Designing an antibody against an Alistipes YtxH protein

A helical methionine, touched by both the first and third heavy-chain loops of the starting antibody Fv, marks this site on the YtxH domain-containing protein from Alistipes. All structures here are computer models, and every outcome is a prediction, not a measurement.

Target sequence: MNKEKINAGIDRMAKEAKETMNLLSDKIDRATRCGNEKAARIKRSAKAGLRRTTDAVQETVDRTAERIRDKLSE

Starting Fv: VH: QVQLVQSGAEVKKPGASVKVSCKAFGYNFLLYDIHWVRQAPGQGLEWVGWIFPFFGDTRYAQKFQGRVTMTRDTSISTAYMELSRLRSDDTAVYYCARPRGFPFNAFASWGQGTMVTVSS VL: DIQMTQSPSSVSASVGDRVTIACQASQYIILNLNWYQQRPGKAPQLLIYATLLLASGVPSRFSGSGSGTDFTLTINSLQPEDFATYYCQQSYTDPYTFGGGTKLEIK

Here is the predicted structure of the unmutated complex.
Amino acid sequence: MNKEKINAGIDRMAKEAKETMNLLSDKIDRATRCGNEKAARIKRSAKAGLRRTTDAVQETVDRTAERIRDKLSE
Amino acid sequence: QVQLVQSGAEVKKPGASVKVSCKAFGYNFLLYDIHWVRQAPGQGLEWVGWIFPFFGDTRYAQKFQGRVTMTRDTSISTAYMELSRLRSDDTAVYYCARPRGFPFNAFASWGQGTMVTVSS
Amino acid sequence: DIQMTQSPSSVSASVGDRVTIACQASQYIILNLNWYQQRPGKAPQLLIYATLLLASGVPSRFSGSGSGTDFTLTINSLQPEDFATYYCQQSYTDPYTFGGGTKLEIK
Repeated sequence: MNKEKINAGIDRMAKEAKETMNLLSDKIDRATRCGNEKAARIKRSAKAGLRRTTDAVQETVDRTAERIRDKLSE
Repeated sequence: QVQLVQSGAEVKKPGASVKVSCKAFGYNFLLYDIHWVRQAPGQGLEWVGWIFPFFGDTRYAQKFQGRVTMTRDTSISTAYMELSRLRSDDTAVYYCARPRGFPFNAFASWGQGTMVTVSS
Repeated sequence: DIQMTQSPSSVSASVGDRVTIACQASQYIILNLNWYQQRPGKAPQLLIYATLLLASGVPSRFSGSGSGTDFTLTINSLQPEDFATYYCQQSYTDPYTFGGGTKLEIK
């Protein structure tokens, strides 16, 4: 297997994950633009959940990428 | 264009085993899970398990643990699901599916399905 | 395991109608809810992922909403090609369980 193609594939996966989280953040922002107190509370709760998800996704991508790259170095 | 192509329909007797293949095209086979999902006639969808082709590691739904084995051949970009000690209630269409990737592992691409019929 | 409860099990509707389908998870799954459409004799196709995001090529008349345990798929201005079965699925943790399905039939 070509190391360059694998590394490019990993970079693409990380970029797509980031883009997905950005799209979801934008969707939440648009959905809560009504401006009332209930909408603000829902937005804060959704953003907190999104932040935890983003951190978990980033950590998973980094760990998986490291495992694959270590295997390629053998 | 991501494409998953499965092996043909199978008719088996109770107690036998079946091995279904899923050949992947249009993406790097090593970097995405392959999930298996089955659907009995007239019924809903049931998740069976996944395999990650790079390392070959797997996870199976508890009801299939001990009867299902998922493998792959990376040289031909093909995943396999083998189900043993078949019963009549294993009659179903078996699908392979690939998630879109992180996050949210939604199944964006599906094989055409393989009908497995278990009858005496 | 997380159980997914879908309602109703079937809906009879006309072209142009607005249809809503509910899905409830047995525990909190944040936004990890996907929707699929399945036409008779065909494999499922992804409609919506992450509760809110339309899959590539899916018309804007489809939308998803909810969070936590309660989720809704909405089809605005129903078209003839929308008569199919719809499944929700949680992707929070394996086993990645599906709802029982909702069959949408022409009235």

Binder residues carry H: (heavy) or L: (light) and are numbered sequentially along each chain; unprefixed residues are the target's. Each mutant is made from and compared with the reference, the best design so far, which stays unless a mutant beats it.

Problem. H:Phe54 in CDR-H2 rests against Ile68 and Lys71. Predict the effect of H:Phe54Thr on complex formation.

Solution. Complex formation is predicted to be disfavoured. The mutant cannot be placed reliably, but threonine is probably too small to cover this patch.

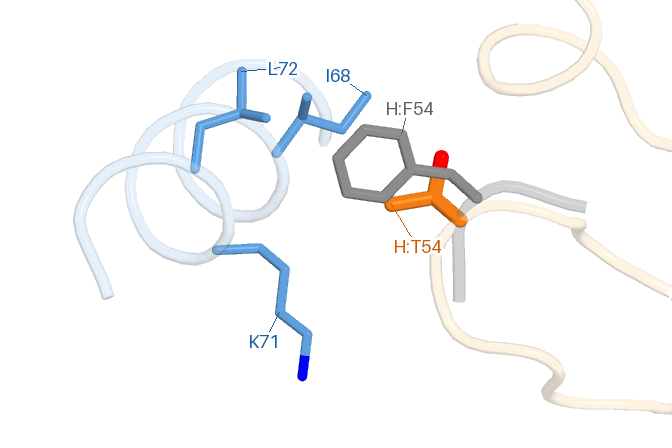
H:Phe54Thr beside Ile68, Lys71 and Leu72, with the old side chain gray, the new one orange and target residues blue. Each close-up shows one of several predicted models, with close polar atoms joined by dashes; the discussion ignores those that don't recur across predictions.

Problem. Its neighbour H:Phe55 contacts Arg67, Ile68 and Lys71. Is H:Phe55Ile deleterious to binding?

Solution. Yes, it is predicted to be deleterious. The new contacts are uncertain; a flat ring may suit the long arginine and lysine side chains better than a branched group.

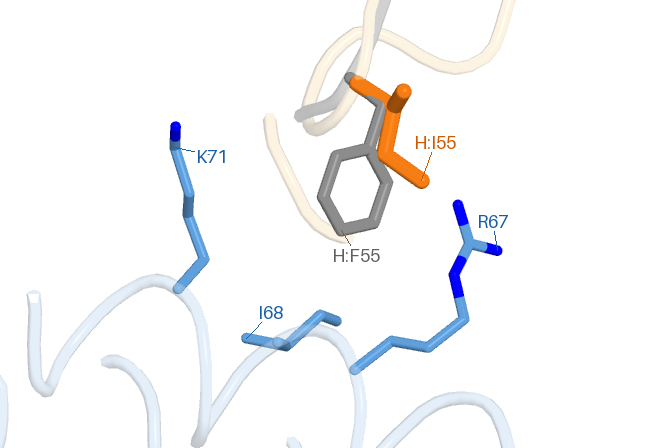
H:Phe55Ile overlaid on the reference pose, with Arg67, Ile68 and Lys71.

Problem. L:Leu53 in CDR-L2 lies against Leu23 and Leu24. Does L:Leu53Trp push affinity up or down?

Solution. Predicted affinity goes down. No dependable arrangement emerges, though tryptophan may be too bulky for this leucine cluster.

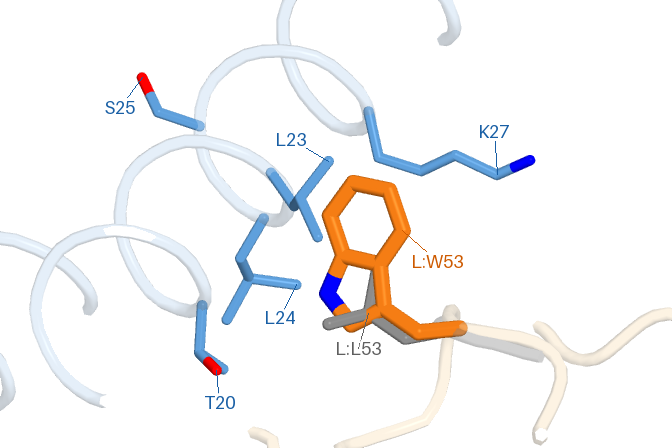
L:Leu53Trp overlaid on the reference pose, near Leu23, Leu24 and Lys27.

Problem. H:Pro103 in CDR-H3 touches Ala17, Thr20, Met21 and Val57. Which binds more tightly, H:Pro103Asn or the reference?

Solution. The mutant is predicted to, and becomes the reference. Asparagine keeps these contacts except Met21 and hydrogen-bonds to the Ala17 backbone, which may explain the gain. Elsewhere, H:Phe52 reaches Ile68 and H:Phe102 leaves Thr60.

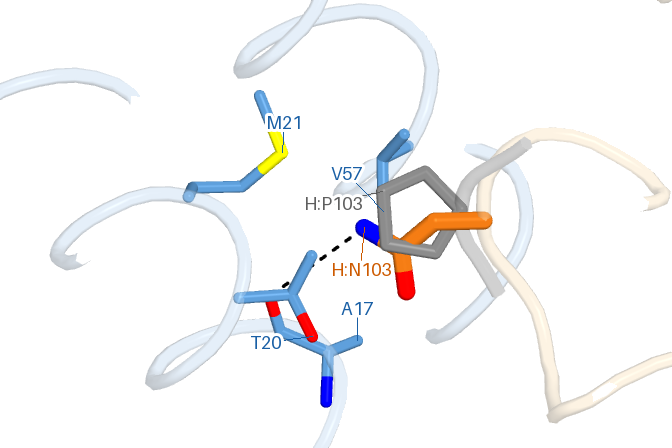
H:Pro103Asn among Ala17, Thr20, Met21 and Val57.

Problem. H:Phe102 in CDR-H3 now meets Met13, Ala14, Val61 and Thr64. Is H:Phe102Gln better, worse or the same for binding?

Solution. Worse, by prediction. Glutamine retains only Met13 and Val61, and H:Tyr32 loses Met13. A slim polar side chain probably fills this largely nonpolar space poorly.

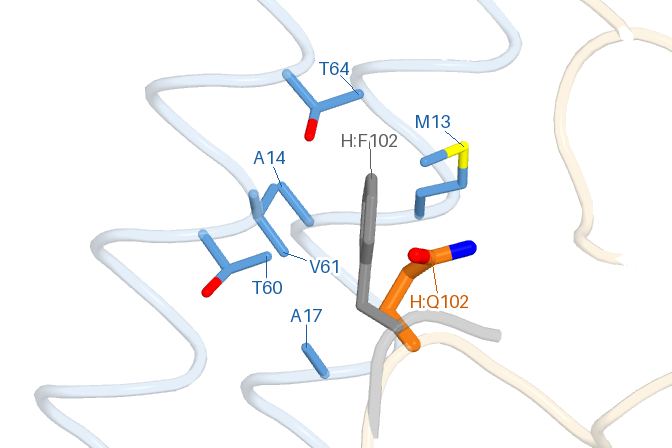
H:Phe102Gln with Met13, Ala14, Val61 and Thr64.

Problem. H:Phe55 still lies along Arg67, Ile68 and Lys71. Predict how H:Phe55Leu affects complex formation.

Solution. It is predicted to be strongly disfavoured, with no trustworthy geometry. Since isoleucine also lost, hydrophobicity alone seems unable to replace the ring.

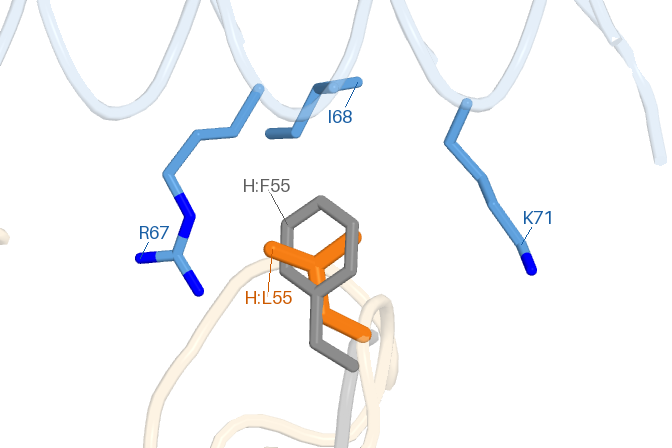
H:Phe55Leu beside Arg67, Ile68 and Lys71.

Problem. H:Phe54 now touches Met1 as well as Ile68 and Lys71. Is H:Phe54Ser deleterious?

Solution. Yes, severely so in the prediction. The binder's placement is unresolved, but serine, like threonine, presumably offers too little nonpolar surface.

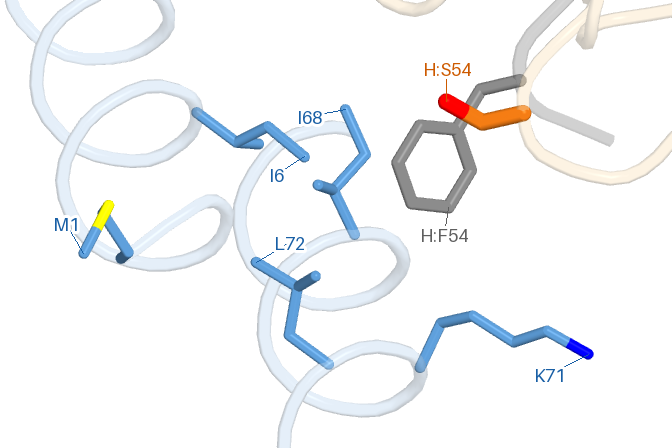
H:Phe54Ser near Met1, Ile68 and Lys71.

Problem. H:Tyr32 in CDR-H1 leans on Met13. Would you expect H:Tyr32Met to move affinity up or down?

Solution. Down, as modelled. Methionine still reaches Met13, but H:Phe102 loses Thr64, so the tyrosine may help position CDR-H3.

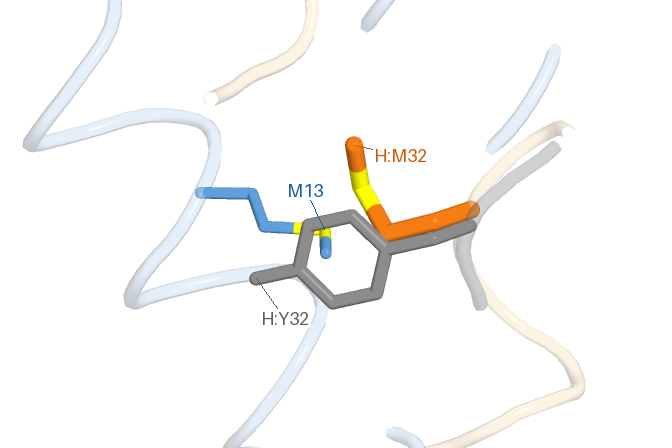
H:Tyr32Met next to Met13.

Problem. L:Tyr28 in CDR-L1 only grazes Arg52. Compare L:Tyr28Ser with the reference: which binds more tightly?

Solution. The reference is expected to. Serine makes no lasting target contact, although losing so faint a touch hardly explains the result.

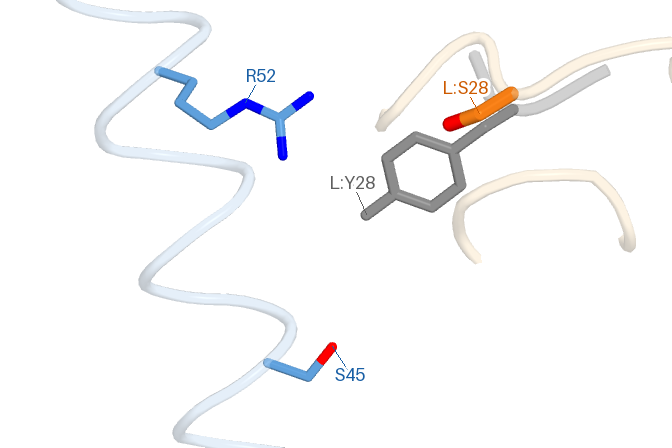
L:Tyr28Ser with Ser45 and Arg52.

Problem. L:Leu31 in CDR-L1 contacts Leu24. Is L:Leu31Tyr better than, worse than or the same as the reference?

Solution. Predicted binding is better, and the mutation is kept. Tyrosine spans Leu24 and Ile28, while H:Phe104 gives up Leu24. The longer side chain probably covers more of this hydrophobic helix face.

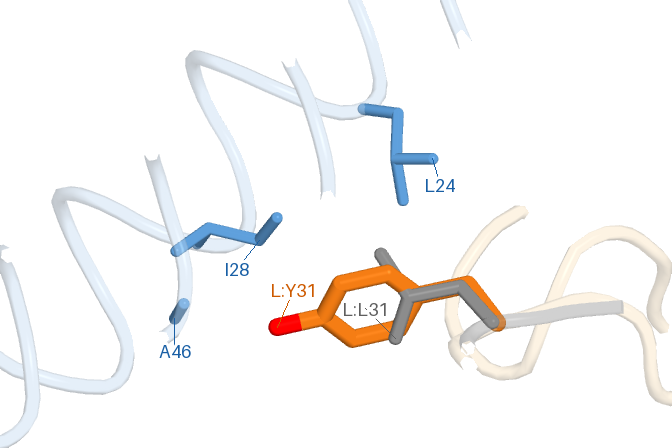
L:Leu31Tyr with Leu24, Ile28 and Ala46.

Problem. H:Phe102 sits against Met13, Val61 and Thr64. Predict the outcome of H:Phe102Trp for complex formation.

Solution. Complex formation is predicted to be favoured, making this the reference. Tryptophan keeps those partners and adds Ile10, Ala65 and Ile68, suggesting that its larger ring better fills the space between the helical segments. H:Phe104 gains Val57, L:Ile30 gains Arg52, and L:Tyr31 hydrogen-bonds to the Ala46 backbone. Meanwhile H:Leu31 loses Ile6 and Met13, and H:Asn103 loses its bond to Ala17.

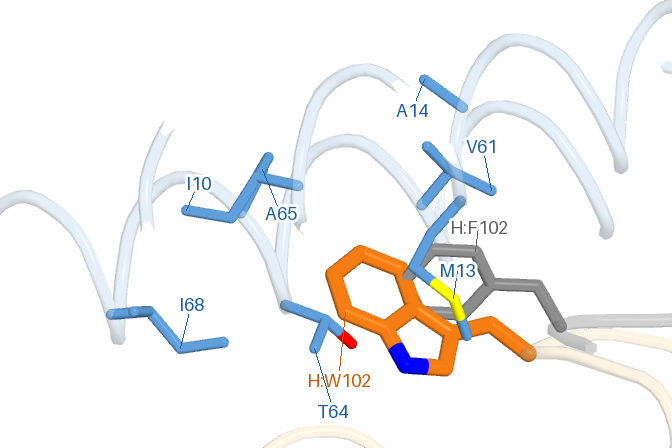
H:Phe102Trp among Ile10, Met13, Val61, Thr64, Ala65 and Ile68.

Problem. L:Tyr31 now touches Leu24, Ile28 and Gly49 besides bonding to Ala46. Is the reversion L:Tyr31Leu deleterious?

Solution. Yes, the predicted loss is large. Leucine merely brushes Leu24, Ile28 and Leu50, apparently lacking tyrosine's reach, and has no hydroxyl for Ala46. Among other shifts, H:Phe104 loses Val57 and H:Asn103 regains its Ala17 bond.

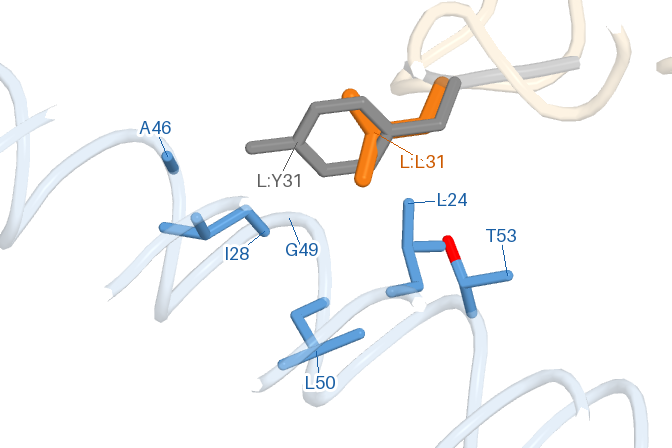
L:Tyr31Leu near Leu24, Ile28, Ala46 and Leu50.

Problem. H:Asn28 in CDR-H1 skims Lys5 and Ile6. Does H:Asn28Phe send affinity up or down?

Solution. Neither, it seems: predicted affinity is about the same, and the reference stays. Phenylalanine lies against Met1, Lys5, Ile6 and Gly9, so added contact need not bring a gain.

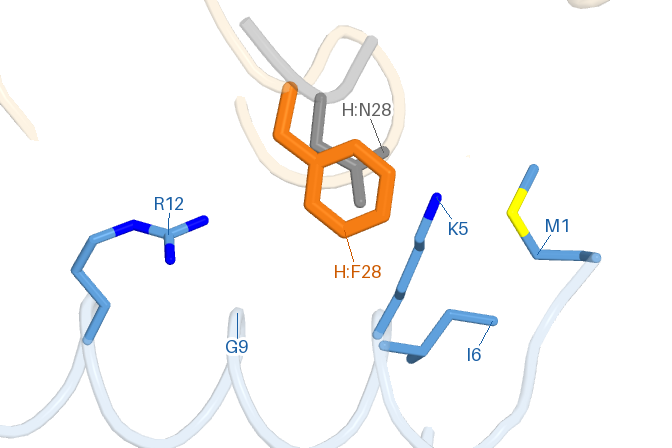
H:Asn28Phe with Met1, Lys5, Ile6 and Gly9.

Problem. H:Asn28 thus remains in faint contact with Lys5 and Ile6. Which binds more tightly, H:Asn28Ile or the reference?

Solution. The mutant does in the prediction, and is carried forward. Isoleucine settles against Lys5, while H:Phe54 loses a contact with Ile6. These contacts do not explain why isoleucine helps where phenylalanine does not.

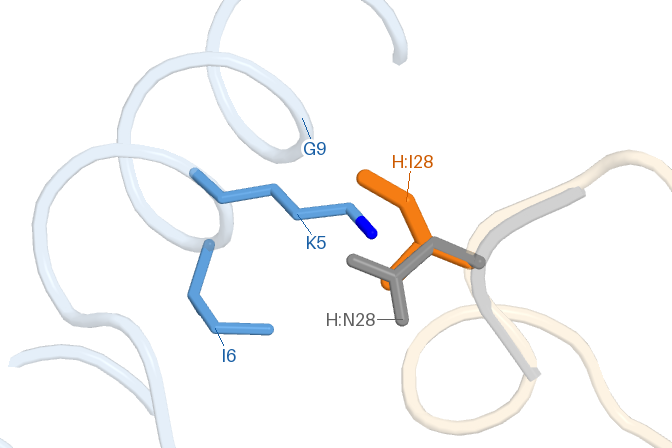
H:Asn28Ile beside Lys5, Ile6 and Gly9.

Problem. H:Asp57 in CDR-H2 forms a salt bridge with Arg67. Is H:Asp57Phe better, worse or the same for binding?

Solution. Far worse, as computed. Phenylalanine scarcely reaches Arg67, H:Leu30 loses Ile6, and H:Phe104 loses Val57. Removing the charge pair is the likely cause.

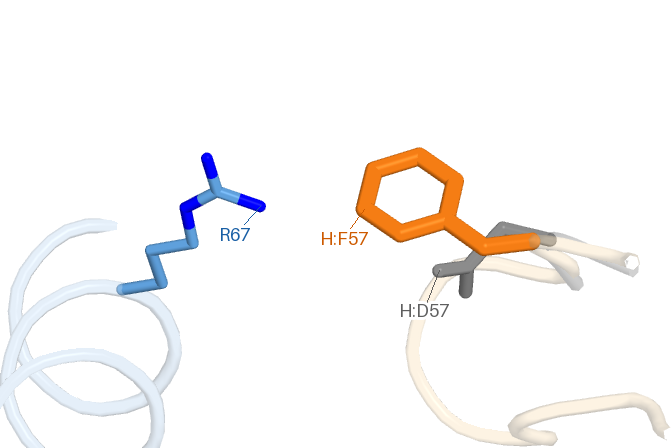
H:Asp57Phe next to Arg67.

Problem. H:Leu31 in CDR-H1 covers Gly9. Predict what H:Leu31Asn does to complex formation.

Solution. It is predicted to be strongly disfavoured, and the model is too uncertain to assign contacts. Glycine leaves a shallow hollow on a helix, which leucine may fill better than a polar amide.

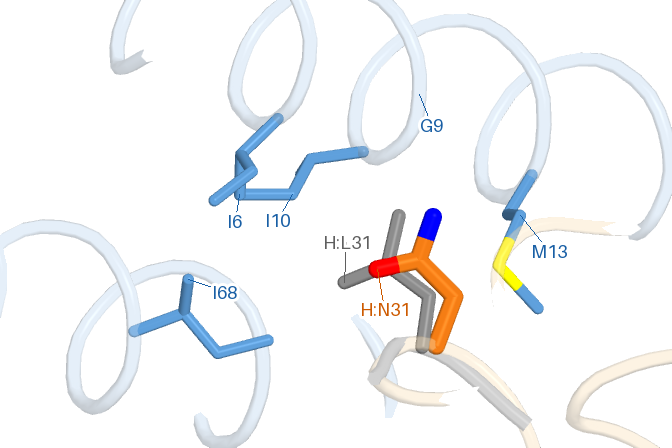
H:Leu31Asn near Ile6, Gly9, Ile10 and Met13.

Problem. L:Tyr31 still meets Leu24, Ile28, Gly49 and the Ala46 backbone. Is L:Tyr31Ser deleterious?

Solution. Yes, it is predicted to be highly deleterious. Serine has no persistent partner on the target, and the H:Asp57 salt bridge disappears, although CDR-H3 gains hydrogen bonds. A hydroxyl seems useful here only with a ring to carry it to the target.

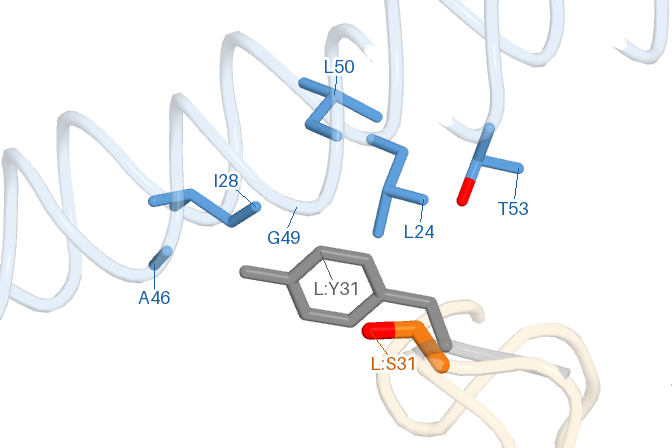
L:Tyr31Ser with Leu24, Ile28, Ala46 and Gly49.

Problem. H:Trp102 contacts Ile10, Met13, Val61, Thr64, Ala65 and Ile68. In your view, does H:Trp102His push affinity up or down?

Solution. Predicted affinity goes sharply down. Histidine keeps only Met13, and the H:Asp57 salt bridge is among the other losses; new hydrogen bonds from H:Arg100 and H:Asn103 do not compensate. Like glutamine, histidine is probably too small and polar here.

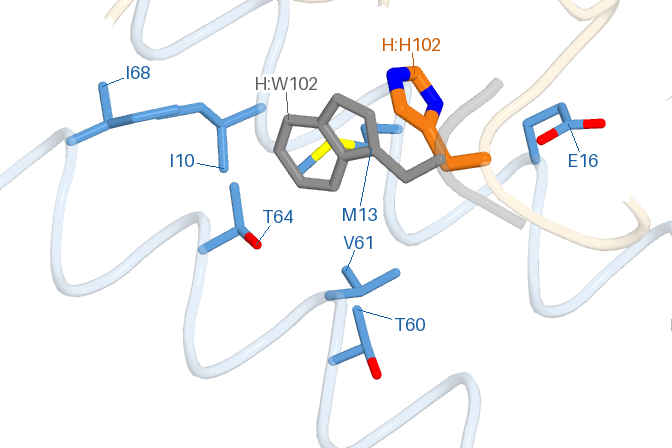
H:Trp102His among Ile10, Met13, Val61, Thr64 and Ile68.

The best design combines H:Asn28Ile, H:Phe102Trp, H:Pro103Asn and L:Leu31Tyr, and is predicted to bind far better than the start, with a confidently modelled interface.

Final Fv: VH: QVQLVQSGAEVKKPGASVKVSCKAFGYIFLLYDIHWVRQAPGQGLEWVGWIFPFFGDTRYAQKFQGRVTMTRDTSISTAYMELSRLRSDDTAVYYCARPRGWNFNAFASWGQGTMVTVSS VL: DIQMTQSPSSVSASVGDRVTIACQASQYIIYNLNWYQQRPGKAPQLLIYATLLLASGVPSRFSGSGSGTDFTLTINSLQPEDFATYYCQQSYTDPYTFGGGTKLEIK

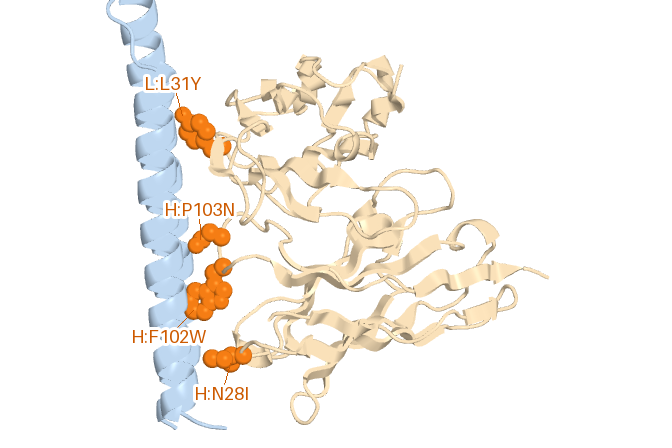
The final complex, with the target pale blue, the binder pale orange and the mutated side chains as orange spheres.

Against this target, the predictions favour large aromatic side chains at particular places on the helices: H:Trp102 between Met13 and Val61, L:Tyr31 across Leu24 and Ile28 with a bond to Ala46, and H:Phe54 and H:Phe55 around Ile68 and Lys71. They also favour an acidic H:Asp57 opposite Arg67, aliphatic H:Ile28, H:Leu31 and L:Leu53, and keeping H:Tyr32 and L:Tyr28. H:Asn103 is preferred to proline, although its backbone bond is absent from the final model.

The changes to avoid, by these predictions, are replacing those rings with smaller or nonaromatic groups, making H:Leu31 polar and removing the salt bridge to Arg67. Bulk is no general remedy: tryptophan in place of L:Leu53 is disfavoured, and phenylalanine in place of H:Asn28 adds contact without predicted benefit.